The surface this nanobody covers is mostly a set of strands and the loops beside them, with a helix at one edge, and it mixes hydrophobic side chains with acidic ones. It belongs to a bacterial DUF2185 domain-containing protein, and the sequence here may be just one domain of it.

Target: MKLNDESDNKPVITTRYVLDANSLITYVVYDEDGDWQFFSDEDITESDACVVSVKQILELDDSLNELDLKPGQAAERSDADAPWQTIKQKSSRNNSFAEDDEN

Starting nanobody: QVQLVESGGALVQPGGSLRLSCAASGRTFDASIYRWYRQAPGKEREWVAYIDGDDDSPLYEDSVKGRFTISRDDARNTVYLQMNSLKPEDTAVYYCAAFSLRRRGIINYWGQGTQVTVSS

Predicted structure:
């Protein structure tokens, strides 16, 4: 799936660091459920998550136009000048984090 | 474990209203983003509405804008979908989903679905 082939109104997930602090997007996920997720290098918490449209996220970073991912794939780059490299989505399973113990 | 439980699905007449609820089953649940999806017979599952914790500007799929309203009550760990002016095209199983950001982890929680049928 090419990101720029998605509907302009489709929701995507990002963080307040990307939106409000202009942090560089360095990790992008197209998950098995068909959701796009955009992250910078900051450590994040639950309250940092934001929803915007495909149109909005593409307006922040032109390099995202080259993204073409299958469900369960991700892309990463080390800096603004580095090319995007396609990888498998990094595991979401935790090593017994404290936040998991509270459920 | 955390589970999402949808309720409120029913048979209604065209033009009617329903309110769907999605409650987290568990002690404490702090999801960043809640979503509603629907799947009609013979069709692919499609997104309906998304809401985050800090943004009071939810996103809606074009065919439901102005008719459906997503809202959240964090004190009750519950998300609602108010559906007004219902049409036969809205007939579907409605799923609630939650997206939780954890340290380097992405966790999607899905409900079992609740049937909405709009028929005269």
């Amino acid at each position: 799936m090419k990101l720029n082939d998605e509907s302009d109104n489709k929701p995507v997930i990002t963080t307040r660091y990307v939106l409000d602090a202009n942090s560089l997007i360095t990790y992008v996920v197209y998950d098995e459920d068909g959701d796009w997720q955009f992250f910078s290098d900051e450590d994040i918490t639950e309250s940092d998550a934001c929803v915007v449209s495909v149109k909005q996220i593409l307006e922040l970073d032109d390099s995202l136009n080259e993204l073409d991912l299958k469900p369960g794939q991700a892309a990463e780059r080390s800096d603004a000048d580095a090319p995007w490299q396609t990888i498998k989505q990094k595991s979401s399973r935790n090593n017994s984090f404290a936040e998991d113990d509270e459920n | 474990q955390v589970q999402l439980v949808e309720s409120g699905g029913a048979l209604v007449q065209p033009g009617g209203s329903l309110r769907l609820s999605c409650a987290a089953s568990g002690r404490t649940f702090d999801a960043s983003i809640y979503r509603w999806y629907r799947q009609a017979p013979g069709k692919e599952r499609e997104w309906v509405a998304y809401i985050d914790g800090d943004d009071d500007s939810p996103l809606y799929e074009d065919s439901v804008k102005g008719r459906f309203t997503i809202s959240r009550d964090d004190a009750r760990n519950t998300v609602y979908l108010q559906m007004n002016s219902l049409k036969p095209e809205d007939t579907a199983v409605y799923y609630c989903a939650a997206f939780s950001l954890r340290r380097r982890g992405i966790i999607n929680y899905w409900g079992q679905g609740t049937q909405v049928t709009v028929s005269s």

Every structure and binding verdict below is a prediction from a modeled interface, with nothing measured. Each variant edits the working design, meaning the best nanobody so far. Residues are numbered sequentially along each chain, without an antibody numbering scheme.

What happens when the binder's Thr28 goes to Glu and Phe99 to Asn? Thr28 in CDR1 grazes target Glu102, while Phe99 in CDR3 rests against target Ile13 and Gln37. The pair is predicted to be damaging. No reliable pose emerges, but a small polar amide probably cannot replace the ring's packing.

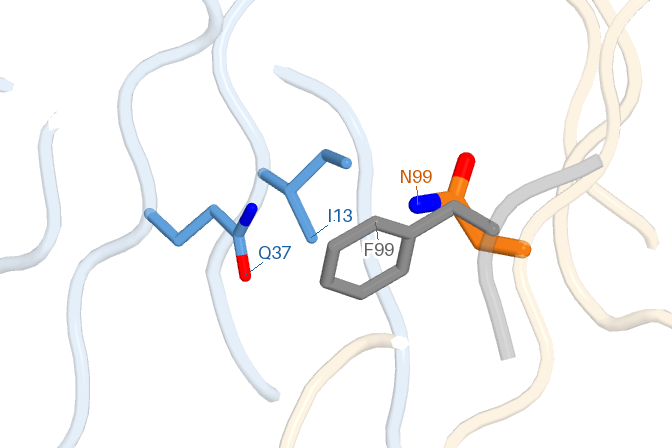
Phe99 to Asn beside target Ile13 and Gln37, with the old side chain gray, the new one orange and target residues blue. Only one of the repeated predictions is pictured each time, with dashes for its possible hydrogen bonds; only those that persist from model to model count as bonds in the text.

How about Arg35 to His with Arg104 to Thr? Arg35 in CDR1 forms a salt bridge with target Asp35, and Arg104 in CDR3 has no steady partner. This variant is predicted to be very harmful. Its placement is uncertain, and neither edit can be blamed alone.

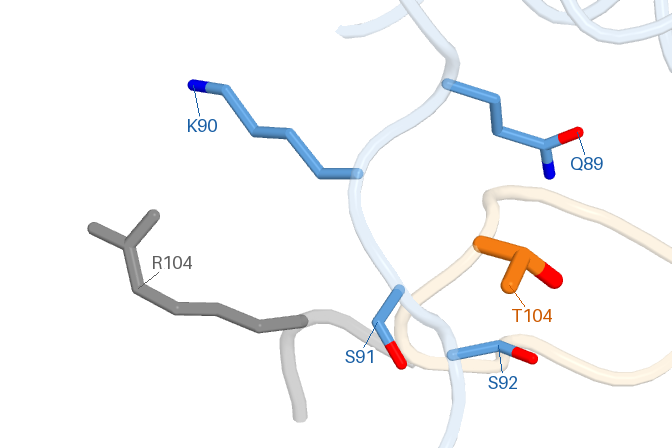
Arg104 to Thr, overlaid on the earlier pose, near target Gln89, Lys90, Ser91 and Ser92.

What do Asp52 to Leu and Gly105 to Ser do? Asp52 in CDR2 lies against target Cys50 and Val51 and hydrogen bonds to the latter's backbone. Gly105 in CDR3 brushes target Asn94. Together they are predicted to be harmful. The model settles on no clear pose, though leucine's inability to make that hydrogen bond is a plausible cause.

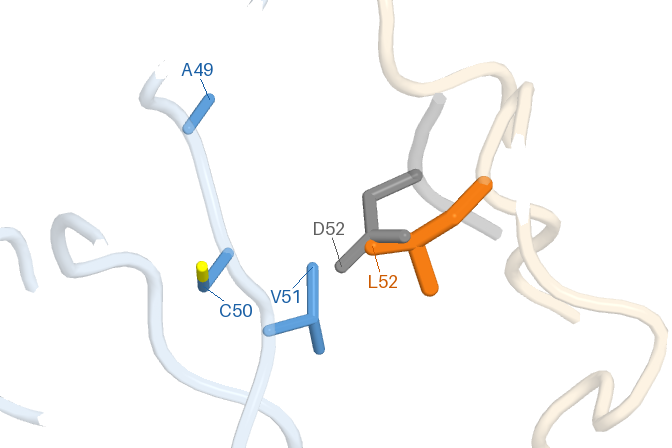
Asp52 to Leu with target Ala49, Cys50 and Val51.

Within CDR2, what comes of Asp54 to Met and Leu59 to Asp? Asp54 makes no lasting contact, whereas Leu59 sits on target Pro11, Val51 and Val52. The result is predicted to be severely damaging. There is no dependable pose, but pressing a carboxylate onto a hydrophobic patch is likely costly.

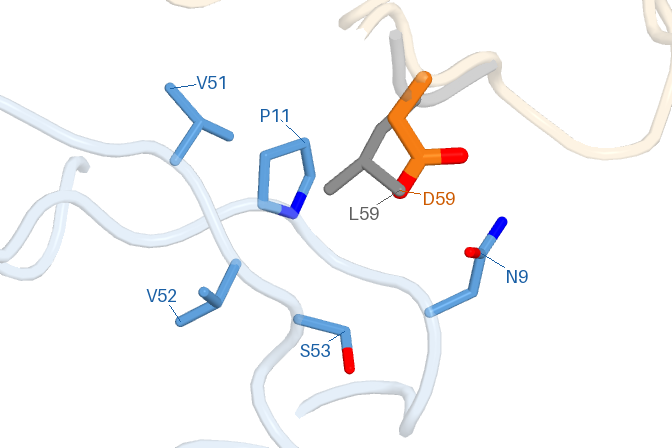
Leu59 to Asp, overlaid on the earlier pose, near target Pro11, Val51 and Val52.

What if Arg35 goes to Gly and Arg103 to His? The first arginine pairs with target Asp35, and the second, in CDR3, leans on target Phe97. This is predicted to be tolerated, with about no change, so the working design stays. Gly35 has no steady contact and His103 meets target Glu99. Binder Ser32 loses a hydrogen bond to target Glu46, while binder Asn108 gains one to target Asp35. The salt bridge seems dispensable here, so its loss alone may not explain the earlier His35 result.

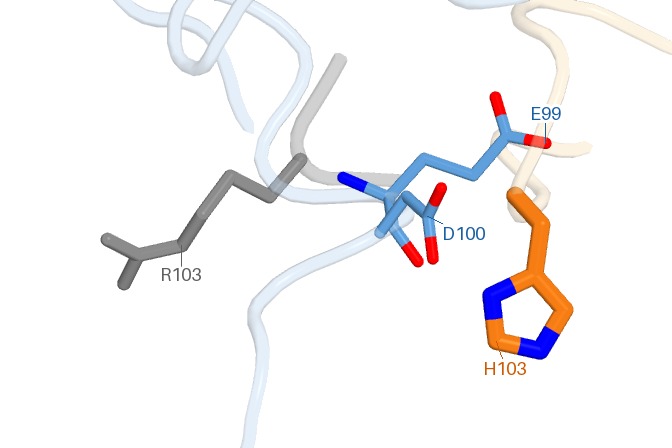
Arg103 to His near target Glu99 and Asp100, with the old binder overlaid on the new pose.

How does CDR3 respond to Phe99 to Arg and Ser100 to Gly? Phe99 contacts target Ile13 and Gln37, and Ser100 hydrogen bonds to Glu46 on the target's helix. These edits are predicted to be highly damaging, and leave no trustworthy pose. Arginine may fit poorly, or glycine may loosen the loop as it removes the hydroxyl.

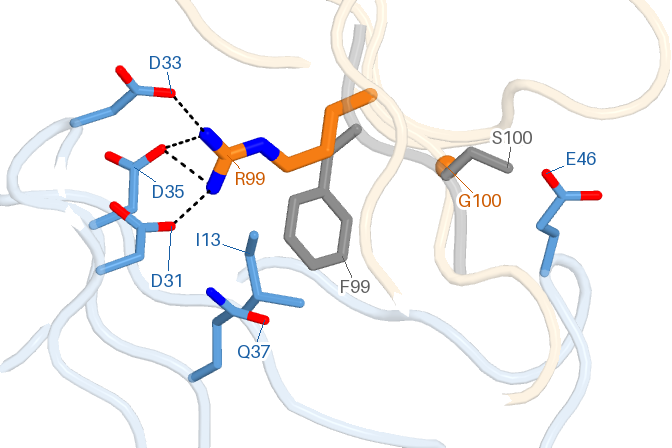
Phe99 to Arg and Ser100 to Gly among target Ile13, Asp35, Gln37 and Glu46.

And Tyr50 to Lys with Asn108 to Ser? Tyr50 in CDR2 covers target Pro11 and Val51 and hydrogen bonds to target Asp35. Asn108 in CDR3 hydrogen bonds to target Asp33. The combination is predicted to be very harmful. The new contacts are unresolved, but lysine would probably struggle to match tyrosine's broad ring.

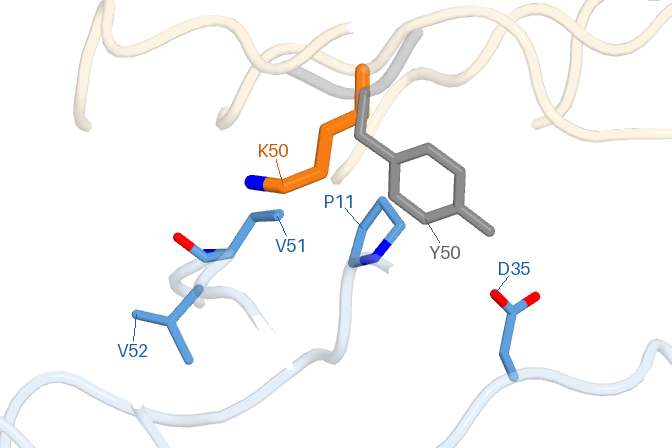
Tyr50 to Lys, overlaid on the earlier pose, near target Pro11, Asp35 and Val51.

In CDR1, what follows from Thr28 to Asp and Ser32 to Phe? Thr28 only skims target Glu102, but Ser32 nestles against target Glu46, hydrogen bonding to its side chain and backbone. The variant is predicted to be damaging. With no firm pose, a reasonable guess is that the ring is too bulky and sacrifices those bonds.

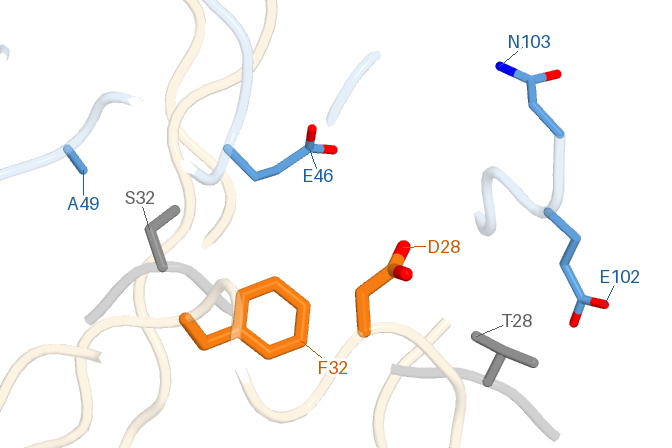
Ser32 to Phe and Thr28 to Asp with target Glu46, Ala49 and Glu102.

What about Arg35 to Asp plus Arg104 to Gln? Only Arg35 has a steady partner, target Asp35. This pairing is predicted to be strongly harmful. The binder cannot be placed reliably, but an acid facing an acid could repel in a way glycine would not.

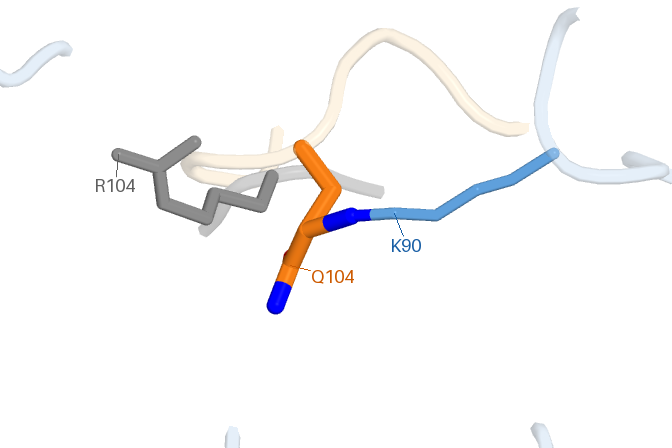
Arg104 to Gln near target Lys90.

How do Tyr50 to Ile and Arg104 to Thr fare? Tyr50 touches target Pro11, Val51 and Asp35, while Arg104 holds nothing consistently. They are predicted to be harmful. No convincing pose appears, though isoleucine lacks both ring and hydroxyl, suggesting that hydrophobicity alone is insufficient here.

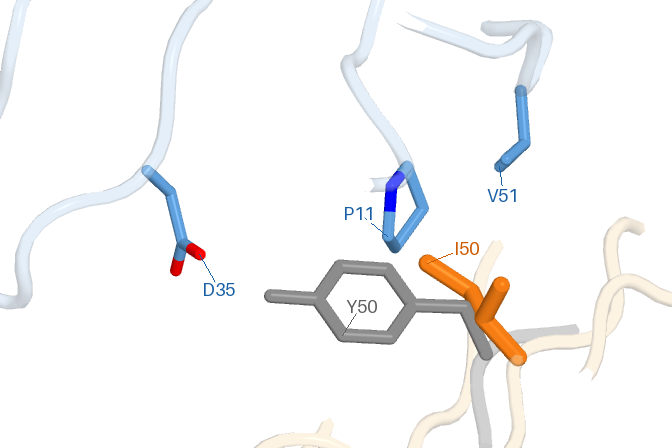
Tyr50 to Ile beside target Pro11, Asp35 and Val51.

What is the effect of Asp30 to Ser with Asn108 to Ser? Asp30 in CDR1 just reaches target Glu46, and Asn108 hydrogen bonds to target Asp33. The variant is predicted to be advantageous and becomes the working design. Ser30 still grazes Glu46, Ser108 keeps the bond, and binder Phe99 gains contact with target Asp35. Removing a negative charge near Glu46 may help, although neither edit is isolated. Ser108's presence here also casts suspicion on Lys50 in their earlier pairing.

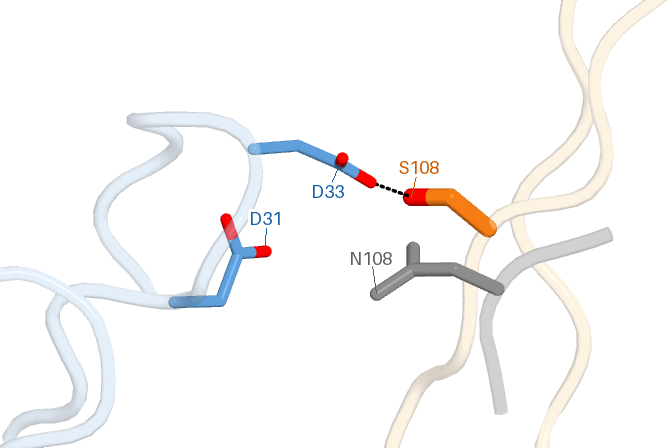
Asn108 to Ser with target Asp31 and Asp33.

Where do Asp54 to Asn and Leu101 to Ile lead? In this working design, Asp54 forms a salt bridge with target Arg16. Leu101 in CDR3 lies against target Ile44, Thr45, Glu46 and Phe97, its backbone hydrogen bonding to Glu46. The edits are predicted to be helpful, and both carry forward. Asn54 lightly touches target Ser47, Ala49 and Cys50, Ile101 keeps leucine's partners except Phe97, and binder Ser108 loses its bond to target Asp33. These contacts do not explain the gain.

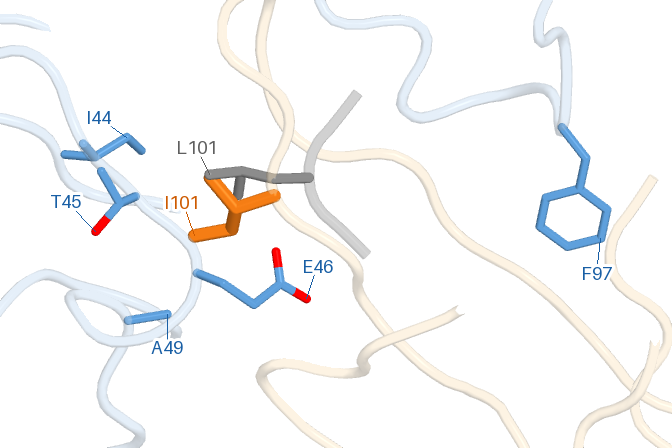
Leu101 to Ile among target Ile44, Thr45, Glu46 and Phe97.

What of Phe99 to Asn alongside Arg104 to Lys? Phe99 now rests on target Ile13 and Asp35, and Arg104 brushes target Ser92. This change is predicted to be damaging. Asn99 scarcely reaches Ile13, Lys104 finds no steady partner, and binder Leu59 loses contact with target Ser53. Both Asn99 variants suggest that asparagine is too short for this site.

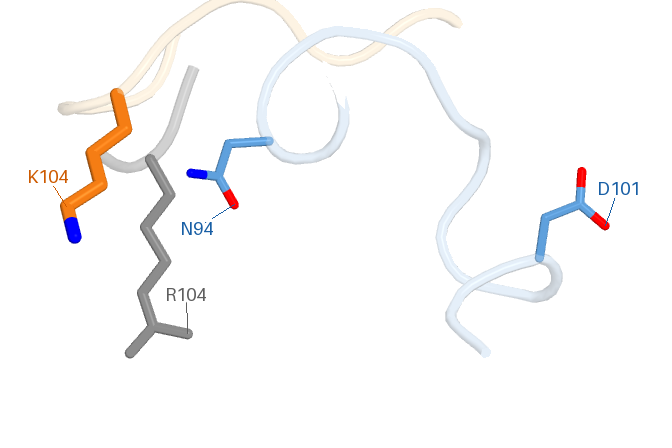
Arg104 to Lys with target Asn94 and Asp101.

How does CDR2 take Asp52 to Arg and Leu59 to Ile? Asp52 touches target Cys50 and bonds to the backbone of target Val51, while Leu59 spans target Pro11, Val51, Val52 and Ser53. The outcome is predicted to be severely harmful, with no clear pose. Arginine is the more drastic swap and may break the backbone bond, but isoleucine's different branching could matter too.

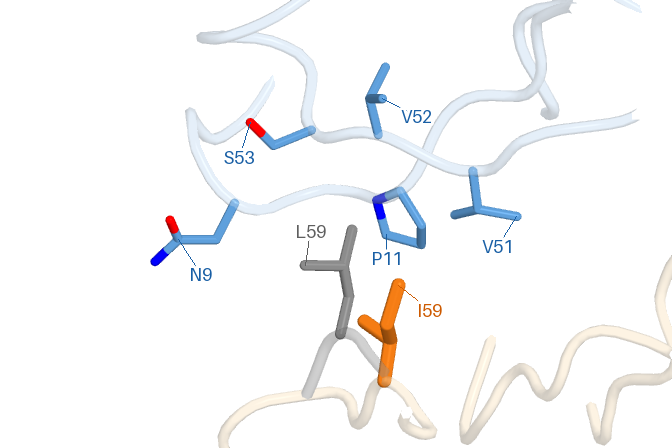
Leu59 to Ile beside target Pro11, Val51, Val52 and Ser53.

What if Ser32 goes to Lys and Ser108 to Ile? Ser32 is hydrogen bonded closely to target Glu46, and Ser108 sits at the fringe of target Asp33. The pair is predicted to be very damaging. Its pose is uncertain, but both sites may need a small polar residue, however attractive lysine looks beside a glutamate.

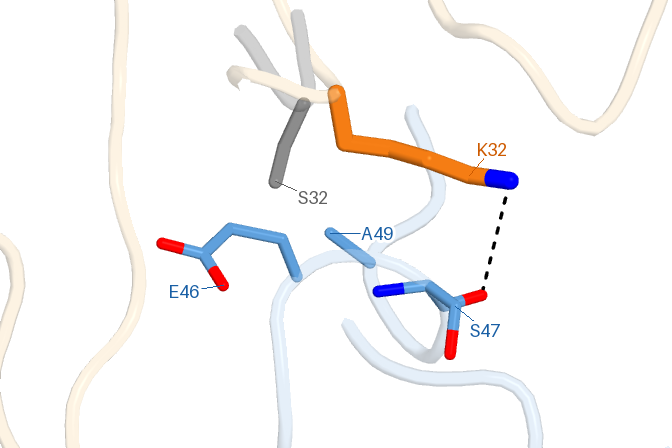
Ser32 to Lys near target Glu46, Ser47 and Ala49.

And Ser100 to His with Ser108 to Glu? Ser100 hydrogen bonds to target Glu46, while Ser108 grazes target Asp33. This variant is predicted to be highly harmful. His100 still bonds to Glu46, but Glu108 lands near target Asp33 and Asp35. The pose shifts, and binder Tyr50 loses its hydrogen bond to Asp35 as binder Leu59 and Phe99 shed some packing. Charge repulsion is the likely culprit.

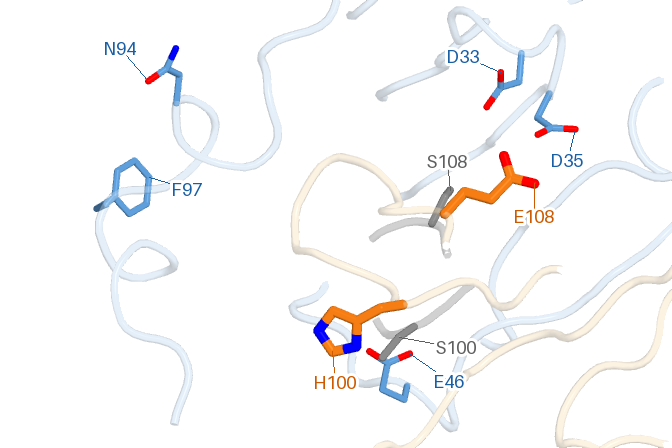
Ser108 to Glu and Ser100 to His with target Asp33, Asp35 and Glu46.

What do Tyr50 to His and Leu59 to Tyr bring? Both old residues cover target Pro11 and Val51, and Tyr50 also bonds to target Asp35. The edits are predicted to be strongly damaging. No pose is dependable, but a smaller polar ring and a bulkier neighbor may match that patch poorly.

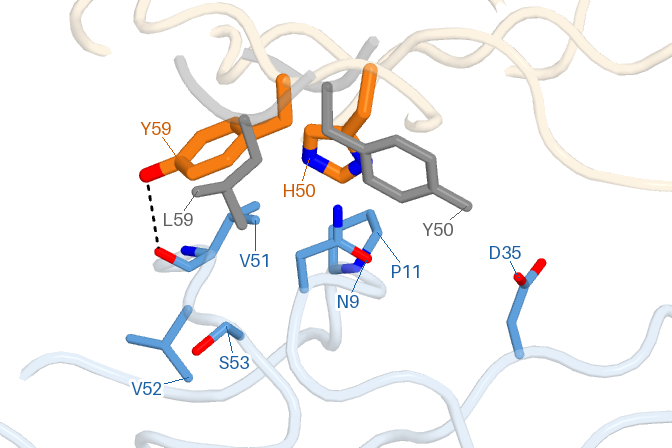
Leu59 to Tyr and Tyr50 to His around target Pro11, Asp35, Val51 and Val52.

How about Phe99 to Lys with Arg103 to Gly? Phe99 lies against target Ile13 and Asp35, and Arg103 currently has no stable contact. The combination is predicted to be advantageous and joins the working design. Lys99 retains that packing and adds salt bridges to target Asp31, Asp33 and Asp35, while Gly103 bonds backbone to backbone with target Ile44. Binder Ile101 moves from target Ile44 and Thr45 to Ile13 and Phe39. Lysine probably suits a site that is hydrophobic along its length and acidic at its tip, and glycine may let the loop settle, so credit cannot be assigned to either alone.

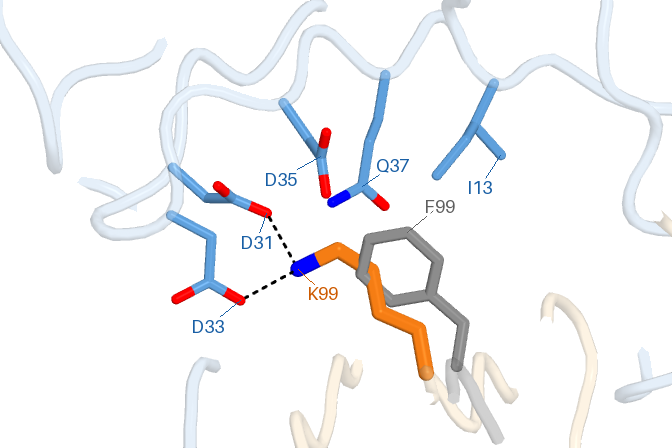
Phe99 to Lys among target Ile13, Asp31, Asp33 and Asp35.

What happens with Ser32 to Met and Ser108 to Trp? Ser32 bonds to the backbone of target Glu46. Ser108 now hydrogen bonds to target Asp33 and pairs its backbone with those of target Arg93 and Asn95. The variant is predicted to be very harmful. It has no reliable pose, and crowding at either site is a plausible reason.

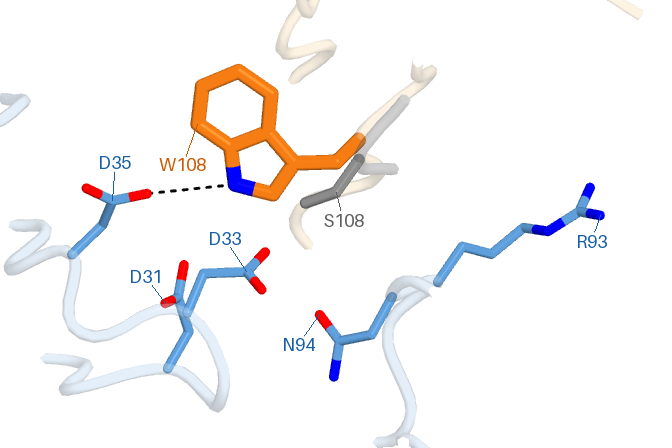
Ser108 to Trp near target Asp33, Asp35, Arg93 and Asn94.

The best design overall carries Asp30 to Ser, Asp54 to Asn, Phe99 to Lys, Leu101 to Ile, Arg103 to Gly and Asn108 to Ser. It is predicted to be far better than the start, though its modeled interface is only moderately confident.

Final nanobody: QVQLVESGGALVQPGGSLRLSCAASGRTFSASIYRWYRQAPGKEREWVAYIDGNDDSPLYEDSVKGRFTISRDDARNTVYLQMNSLKPEDTAVYYCAAKSIRGRGIISYWGQGTQVTVSS

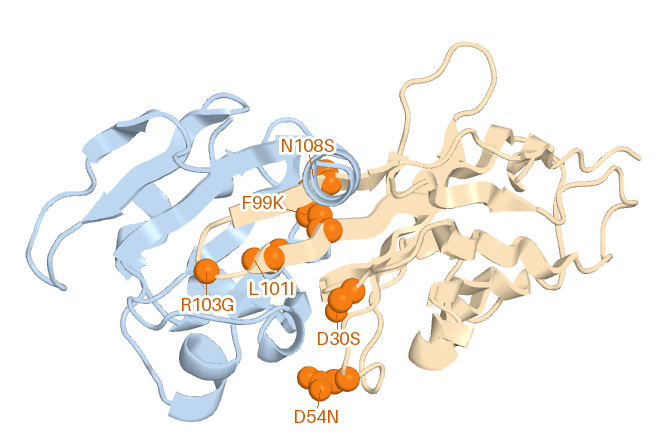
The final complex, with the target pale blue, the binder pale orange and side chains that differ from the start as orange spheres.

The predictions favor a binder that answers each part of this surface in kind. Facing the target's Asp31, Asp33 and Asp35, they favor a long, positive Lys99 that also reaches target Ile13, together with a small polar Ser108. Around the target's Ile44 and Glu46, they favor small residues, Ser30, Ser32 and Gly103, with hydrophobic Ile101 alongside. Over the target's Pro11 and Val51, they favor keeping aromatic Tyr50, aliphatic Leu59 and the bond from Asp52 to the target backbone.

Because the edits come in pairs, the warnings are inferences. In the binder, the predictions argue against acids at positions 35, 59 and 108, bulky side chains at 32 and 108, asparagine at 99, and replacing Tyr50 or Asp52. Positive charge is no general remedy, and appears favored only where it reaches the target's acids while preserving the packing around them.